Side-chain replacements in a minibinder against an Aeropyrum single-stranded DNA binding protein

The starting design is a helical minibinder of 94 residues, modelled lying across the strands and adjoining loops of its target, the single-stranded DNA binding protein of Aeropyrum.

Target sequence: MEGDRTRIMDLREGLRNVSISGRVLETGEPKMVETKRGPATLSEAVVGDESGRVKVTLWGSHAGTLKEGEAVRIEGAWTTSYRGKVQVNVGRESTIEKVDSEDVPQAEDIPEEMPEAQYRGFGQRQPYRSGGFGGFRGGGYQPRRGGRRRF

Starting design: SEEMIRMAAISMYSNLLFYMLDLGRKTGNKDLKETAVDGYEAGNYDKVLESDLDEVMKKIQELKEKFKDNPEFMKFFEEFLKMFEEQKKEFEAQ

The two are predicted to dock like this:
């Protein structure tokens, strides 16, 4: 089942069992939060591929394991949204593998674009409706009859 | 469609959880942080994805009841609920 990665700019919230490959662009320190089930550890990172960048939340044993500059493949992740952007979550059933640095773009060649959420949250712009762009599939706006649209 | 409305509600729920984590970190509020982390651990997220609209809205209302005395949370909650309701009307009109 490997090899079927999703390009970062094609990500949308609400997916499960997602695979991405890319270069680690940023990392944050692990943080611990107490929960009803005991302590939980998480950290944050940014990973990029040829299409763009995405924030990644690393849970549990994955927290703190990424280094800037690494080329990685992440499998079994799930996606959520926050403040209008898609985020990738890497948890207990997810895997992270190092890959050859040649298999992913250099950091300076990775676009700064991040995938936008389909659904609105507080303080964010409405997602593009069609044909749009960002790119042709990443987001867009389409007028409607009587305004095209919208309802 | 009903599926688009369901997914919008799930998005509201996950946004609330991330905001609560963010707010809890900034203000030192332990209950916000703990509730947020508990709510989006992997097994719980799969359960939310399988939930129908009524079940998701119940989870959202449980957050409201727990934090109704926190004005910063309630300001965010009310604004996001308004945006969800606007989104729902747009999807119903399609």
């Amino acid at each position: 089942m490997e090899g079927d990665r999703t390009r970062i700019m094609d990500l949308r919230e609400g997916l499960r069992n997602v695979s991405i490959s890319g270069r680690v662009l940023e990392t944050g320190e692990p943080k611990m939060v107490e929960t009803k089930r005991g302590p939980a550890t998480l950290s944050e990172a940014v990973v990029g591929d040829e299409s763009g960048r995405v924030k990644v939340t690393l849970w549990g044993s994955h927290a703190g394991t990424l280094k800037e500059g690494e080329a990685v493949r992440i499998e079994g992740a799930w996606t959520t949204s926050y403040r209008g952007k898609v985020q990738v979550n890497v948890g207990r059933e997810s895997t992270i593998e190092k890959v050859d640095s040649e298999d992913v773009p250099q950091a300076e060649d990775i676009p700064e674009e991040m995938p936008e959420a389909q659904y609105r949250g507080f303080g964010q712009r409405q997602p593009y409706r069609s044909g749009g762009f960002g790119g042709f599939r990443g987001g867009g706006y389409q007028p409607r009859r009587g305004g095209r649209r919208r309802f | 469609s009903e599926e688009m409305i369901r997914m919008a509600a799930i998005s509201m729920y996950s946004n609330l959880l991330f905001y609560m984590l963010d707010l809890g970190r900034k203000t030192g509020n332990k209950d916000l942080k703990e509730t947020a982390v508990d709510g989006y651990e992997a097994g719980n997220y799969d359960k939310v994805l399988e939930s129908d609209l009524d079940e998701v809205m119940k989870k959202i209302q449980e957050l409201k009841e727990k934090f109704k005395d926190n004005p910063e949370f309630m300001k965010f909650f009310e604004e996001f609920l308004k945006m969800f309701e606007e989104q729902k009307k747009e999807f119903e009109a399609q």

Helix 1 of the binder runs along target T80, S81 and Y82, while helix 2 covers target V33 and W59 and reaches the loop bearing R37. Helix 3 meets target W78 and R16, and helix 5 rests against the target loop from Y119 to F122. All structures here are predicted, and every outcome is computed from the modelled interface rather than measured.

1. Per the model, L21->Y together with E79->Y probably impairs recognition of the target severely. Beforehand, binder L21 only grazes target L42, and binder E79 lies against target F122. The variant cannot be placed reliably on the target, so its contacts are unknown, and neither tyrosine can be blamed alone. The starting design is retained.

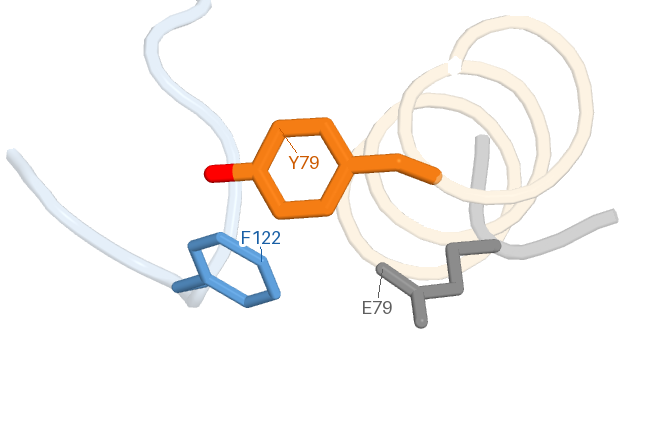
Replacement E79->Y near target F122, with the old side chain in gray, the new one in orange and target residues in blue. These views use one predicted model apiece and draw its polar contacts as dashes; only those that persist from model to model count as bonds in the text.

2. As far as binding the target goes, F80->M in helix 5 is predicted to be beneficial. Methionine rests on target G121 and F122, as phenylalanine does. In addition, binder M83 now reaches target G121, and binder S14 gains a hydrogen bond to the backbone of target S81. Removing the rigid ring may let the neighbouring surfaces settle together. This variant becomes the best design so far.

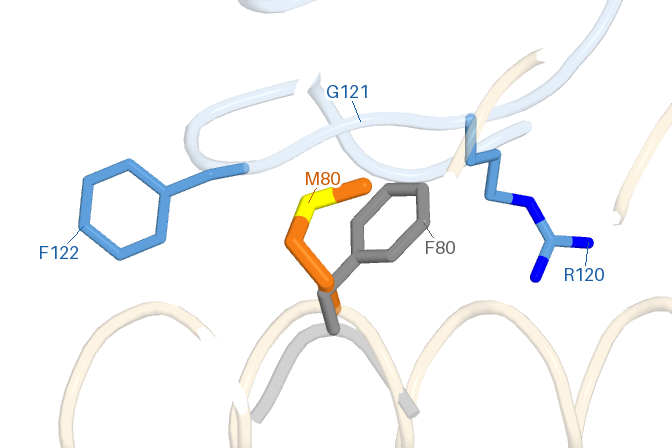
Replacement F80->M beside target R120, G121 and F122.

3. Scoring E41->R suggests much poorer predicted binding to the target. Binder E41, in the loop after helix 2, forms a salt bridge with target R37, and with arginine there the model finds no dependable arrangement of the complex. Reversing the charge plausibly turns attraction into repulsion. E41 is kept.

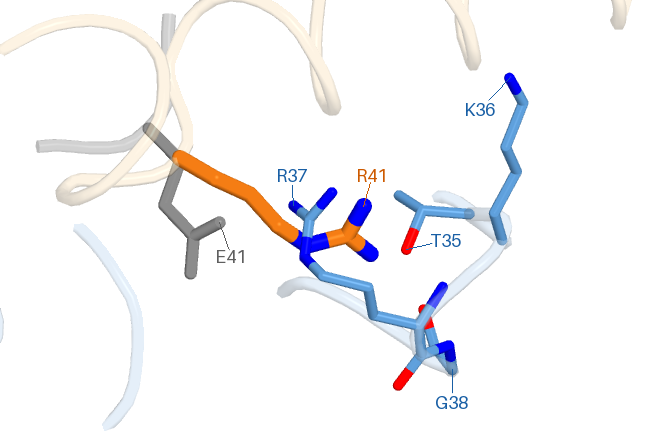
Replacement E41->R with the target segment from T35 to G38.

4. Per the model, Y19->N in helix 1 probably impairs recognition of the target. The binder's tyrosine lies against target Y82, whereas asparagine only brushes target Y82, R83 and F122. A short polar side chain seems unable to supply the nonpolar surface that the target's ring favors, and Y19 stays.

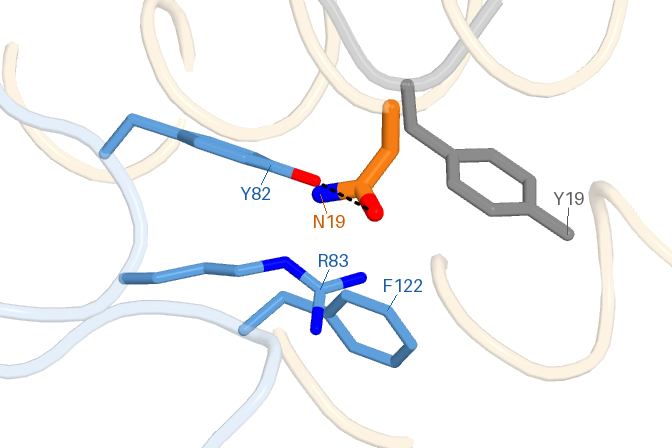
Replacement Y19->N among target Y82, R83 and F122.

5. For binding the target, M80->S is predicted to be about neutral. Serine gives up the methionine's packing against target G121 and F122, retaining only a marginal contact with F122. Since this costs so little, the gain in round 2 may owe more to losing phenylalanine than to acquiring methionine. The best design so far keeps M80.

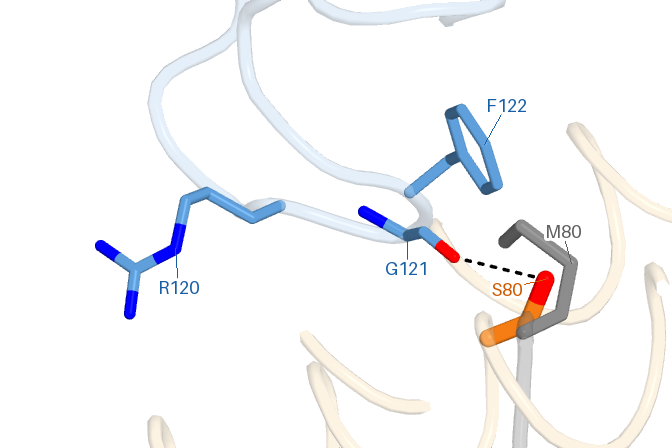
Replacement M80->S beside target R120, G121 and F122.

6. Scoring D46->I in helix 3 suggests far poorer binding in the model. Binder D46 makes only slight contact with target R16, and the isoleucine variant has no trustworthy placement. So light a contact does not by itself explain the loss, although an aspartate can attract an arginine without packing closely against it. The replacement is dropped.

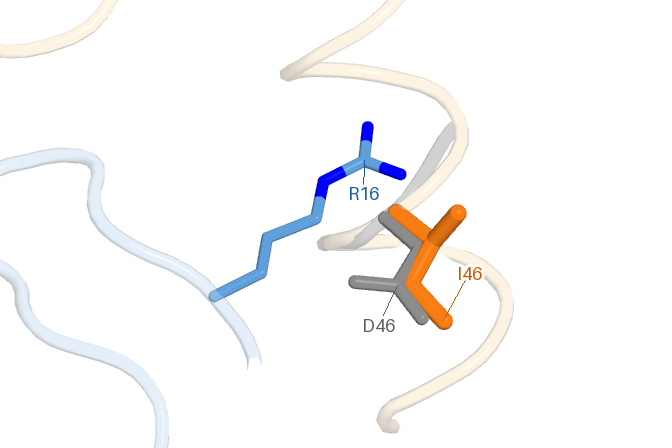
Replacement D46->I near target R16.

7. According to the model, L21->K in helix 1 probably impairs recognition of the target greatly. The leucine just reaches target L42, and with lysine the complex cannot be modelled with confidence. A charge may be poorly tolerated beside this nonpolar residue, or it may disturb the binder's own packing; the contacts do not decide the matter. L21 remains.

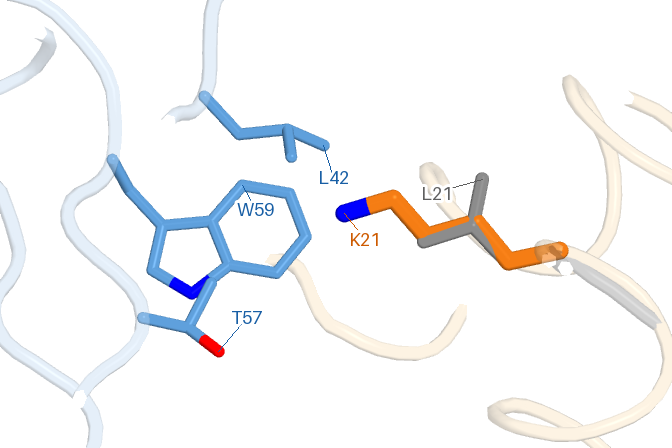
Replacement L21->K with target L42, T57 and W59.

8. As far as predicted binding goes, E50->V in helix 3 is strongly detrimental. Binder E50 lies against target R16 and forms a salt bridge with it, while valine holds no consistent contact. The binder shifts, its N15 loses hydrogen bonds to target S81 and the R83 backbone, and its R6 approaches the like charge of target R16. The salt bridge appears to help position the whole binder, and E50 is retained.

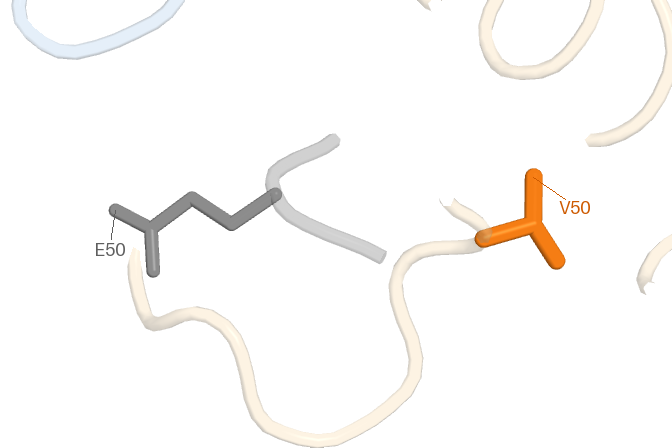
Replacement E50->V, with no target residue close enough to be drawn.

9. Scoring L21->M suggests poorer predicted binding to the target. Both side chains only skim target L42, so the contacts leave the difference unexplained. Taken with the lysine result, it hints that the branched shape of leucine matters as well as its hydrophobicity. The methionine is not carried forward.

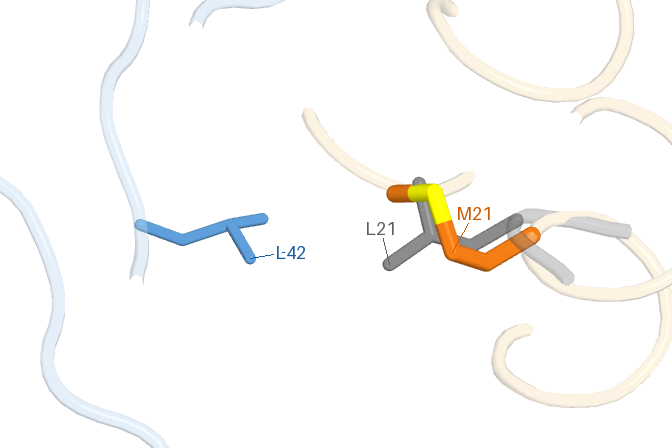
Replacement L21->M next to target L42.

10. Per the model, N15->D in helix 1 probably weakens recognition of the target. Aspartate preserves the packing against target Y82 and the hydrogen bond to the backbone of target R83, but loses the bond to target S81. An amide can both donate and accept hydrogen bonds, whereas a carboxylate only accepts them and is costlier to bury, which may account for the decline. N15 is kept.

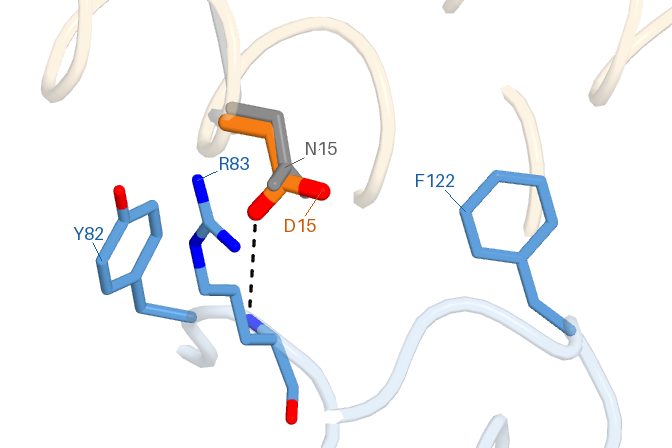
Replacement N15->D among target Y82, R83 and F122.

11. Where binding the target is concerned, K33->L in helix 2 combined with E90->M in helix 5 is predicted to be beneficial. Leucine takes over the lysine's contact with target V33, while methionine gives up the salt bridge to target R120 and finds no regular partner. The binder shifts, and its M80 leaves target F122. Leucine is a chemically reasonable match for valine, but the gain cannot be assigned to either replacement alone. Both enter the best design so far.

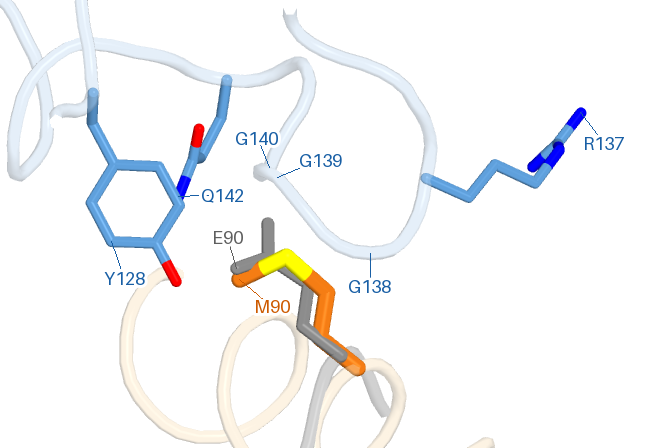
Replacement E90->M with target Y128, R137 to G140, and Q142.

12. Scoring Y40->L in helix 2 suggests better binding in the model. Tyrosine touches target W59, T80 and N89, whereas leucine keeps only W59. As the binder repositions, its S14 and F18 come against target T80, and S14 gains a hydrogen bond to target S81. Binder F18 loses target Q87, and binder R25 loses its salt bridge to target E44. The smaller side chain may make room for helix 1 near target T80. L40 is carried forward.

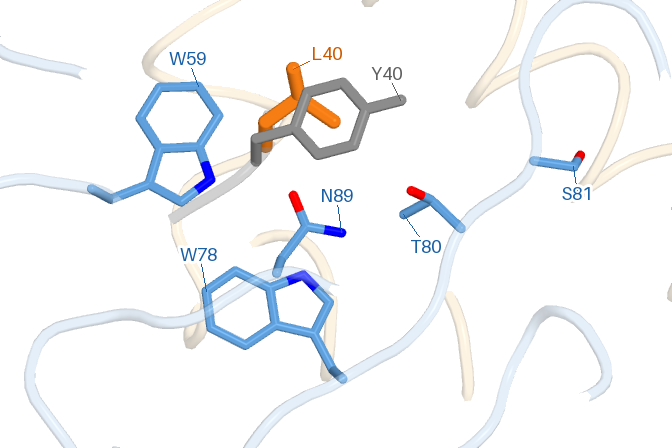
Replacement Y40->L with target W59, W78, T80, S81 and N89.

13. Per the model, F18->V in helix 1 together with Q87->I in helix 5 probably impairs recognition of the target. Valine keeps the contact with target Y82 but no longer reaches T80, while isoleucine retains target Y119 and adds F122. Binder S11 and M12 also gain target F122, but binder S14 loses the contacts it acquired in round 12. Thinner packing over the strands could be responsible, though the two replacements are not separated. Neither is adopted.

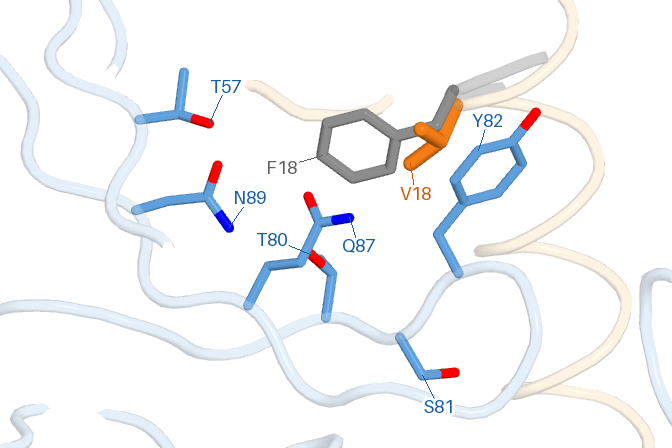
Replacement F18->V with target T57, T80, S81, Y82, Q87 and N89.

14. As far as binding the target goes, M7->I in helix 1 with L49->E in helix 3 is predicted to be detrimental. Isoleucine fails to maintain the methionine's contact with target Y119. Leucine sits against target G14 and R16, whereas glutamate only grazes these and T79, forming no salt bridge despite its charge. The binder shifts and regains the salt bridge between its R25 and target E44. Lost packing at either site could explain the result, and both replacements are set aside.

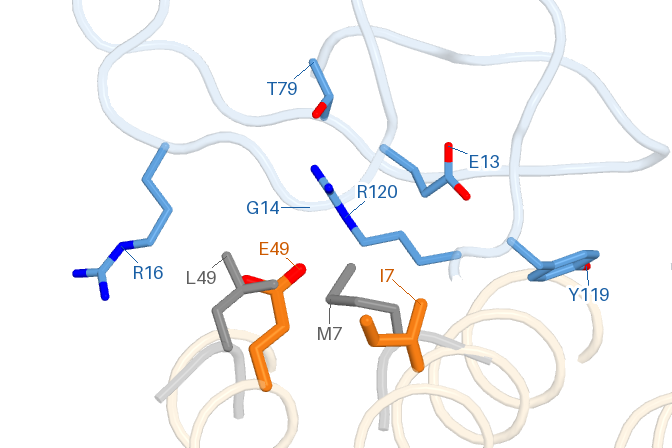
Replacements M7->I and L49->E with target E13, G14, R16, T79, Y119 and R120.

15. Scoring F18->W suggests better predicted binding to the target. Phenylalanine contacts target T80 and Y82, while tryptophan spans target T57, W59 and Y82 and forms a hydrogen bond with T80. The backbone of binder L40 also gains a hydrogen bond to target W78, although binder S14 and L21 lose contacts. The broad indole ring, with its NH donor, appears to suit this mixed surface of aromatic and hydroxyl groups. W18 joins the best design so far.

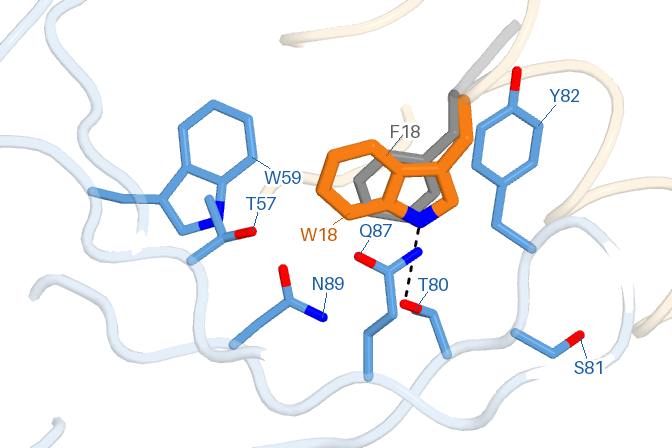
Replacement F18->W among target residues including T57, W59, T80 and Y82.

16. Per the model, Y19->L probably leaves recognition of the target intact. Leucine rests against target Y82 just as tyrosine does. Together with the loss on introducing asparagine, this suggests that the position needs nonpolar bulk but not necessarily a ring. With no clear gain, Y19 is retained.

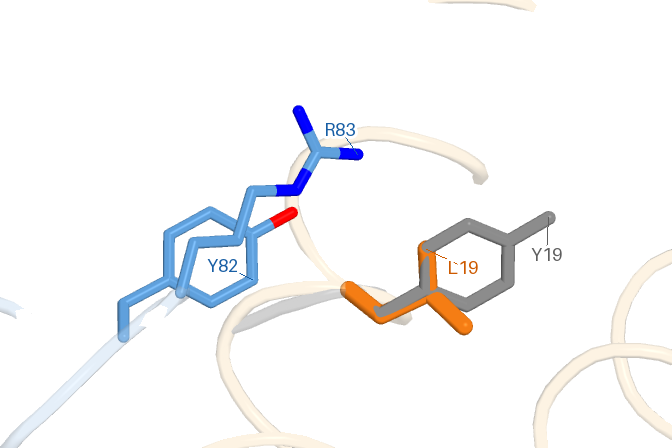
Replacement Y19->L beside target Y82 and R83.

The best design overall is that of round 15, which carries F18->W, K33->L, Y40->L, F80->M and E90->M. It is predicted to bind far better than the starting design, and its interface is modelled with confidence.

Final design: SEEMIRMAAISMYSNLLWYMLDLGRKTGNKDLLETAVDGLEAGNYDKVLESDLDEVMKKIQELKEKFKDNPEFMKFFEEMLKMFEEQKKMFEAQ

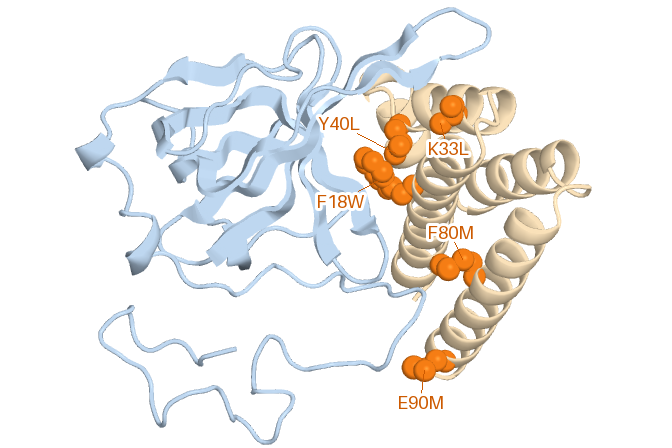
The final complex, with the target in pale blue, the binder in pale orange and side chains that differ from the start as orange spheres.

The predictions favor a binder that covers the target's exposed strand residues with well-fitted, largely nonpolar side chains. Tryptophan at binder position 18 reaches target T57, W59, T80 and Y82, leucine is preferred to tyrosine at position 40 against target W59, and either tyrosine or leucine serves at position 19 against target Y82. Nearby, position 15 favors asparagine over aspartate. Leucine at position 33 is supported only in combination with methionine at 90.

Around this centre, the predictions favor acidic binder residues facing the target's arginines, with E41 toward target R37 and both D46 and E50 toward target R16. Beside target G121 and F122, binder position 80 does better without phenylalanine, accepting methionine or serine. The replacements to avoid are those that remove or reverse these negative charges, put a short polar residue at position 19, or exchange binder L21, which fares better than every variant tried despite its minimal contact. On the less direct evidence of paired replacements, the predictions also favor keeping a large side chain at position 18 and preserving the packing of binder M7 and L49.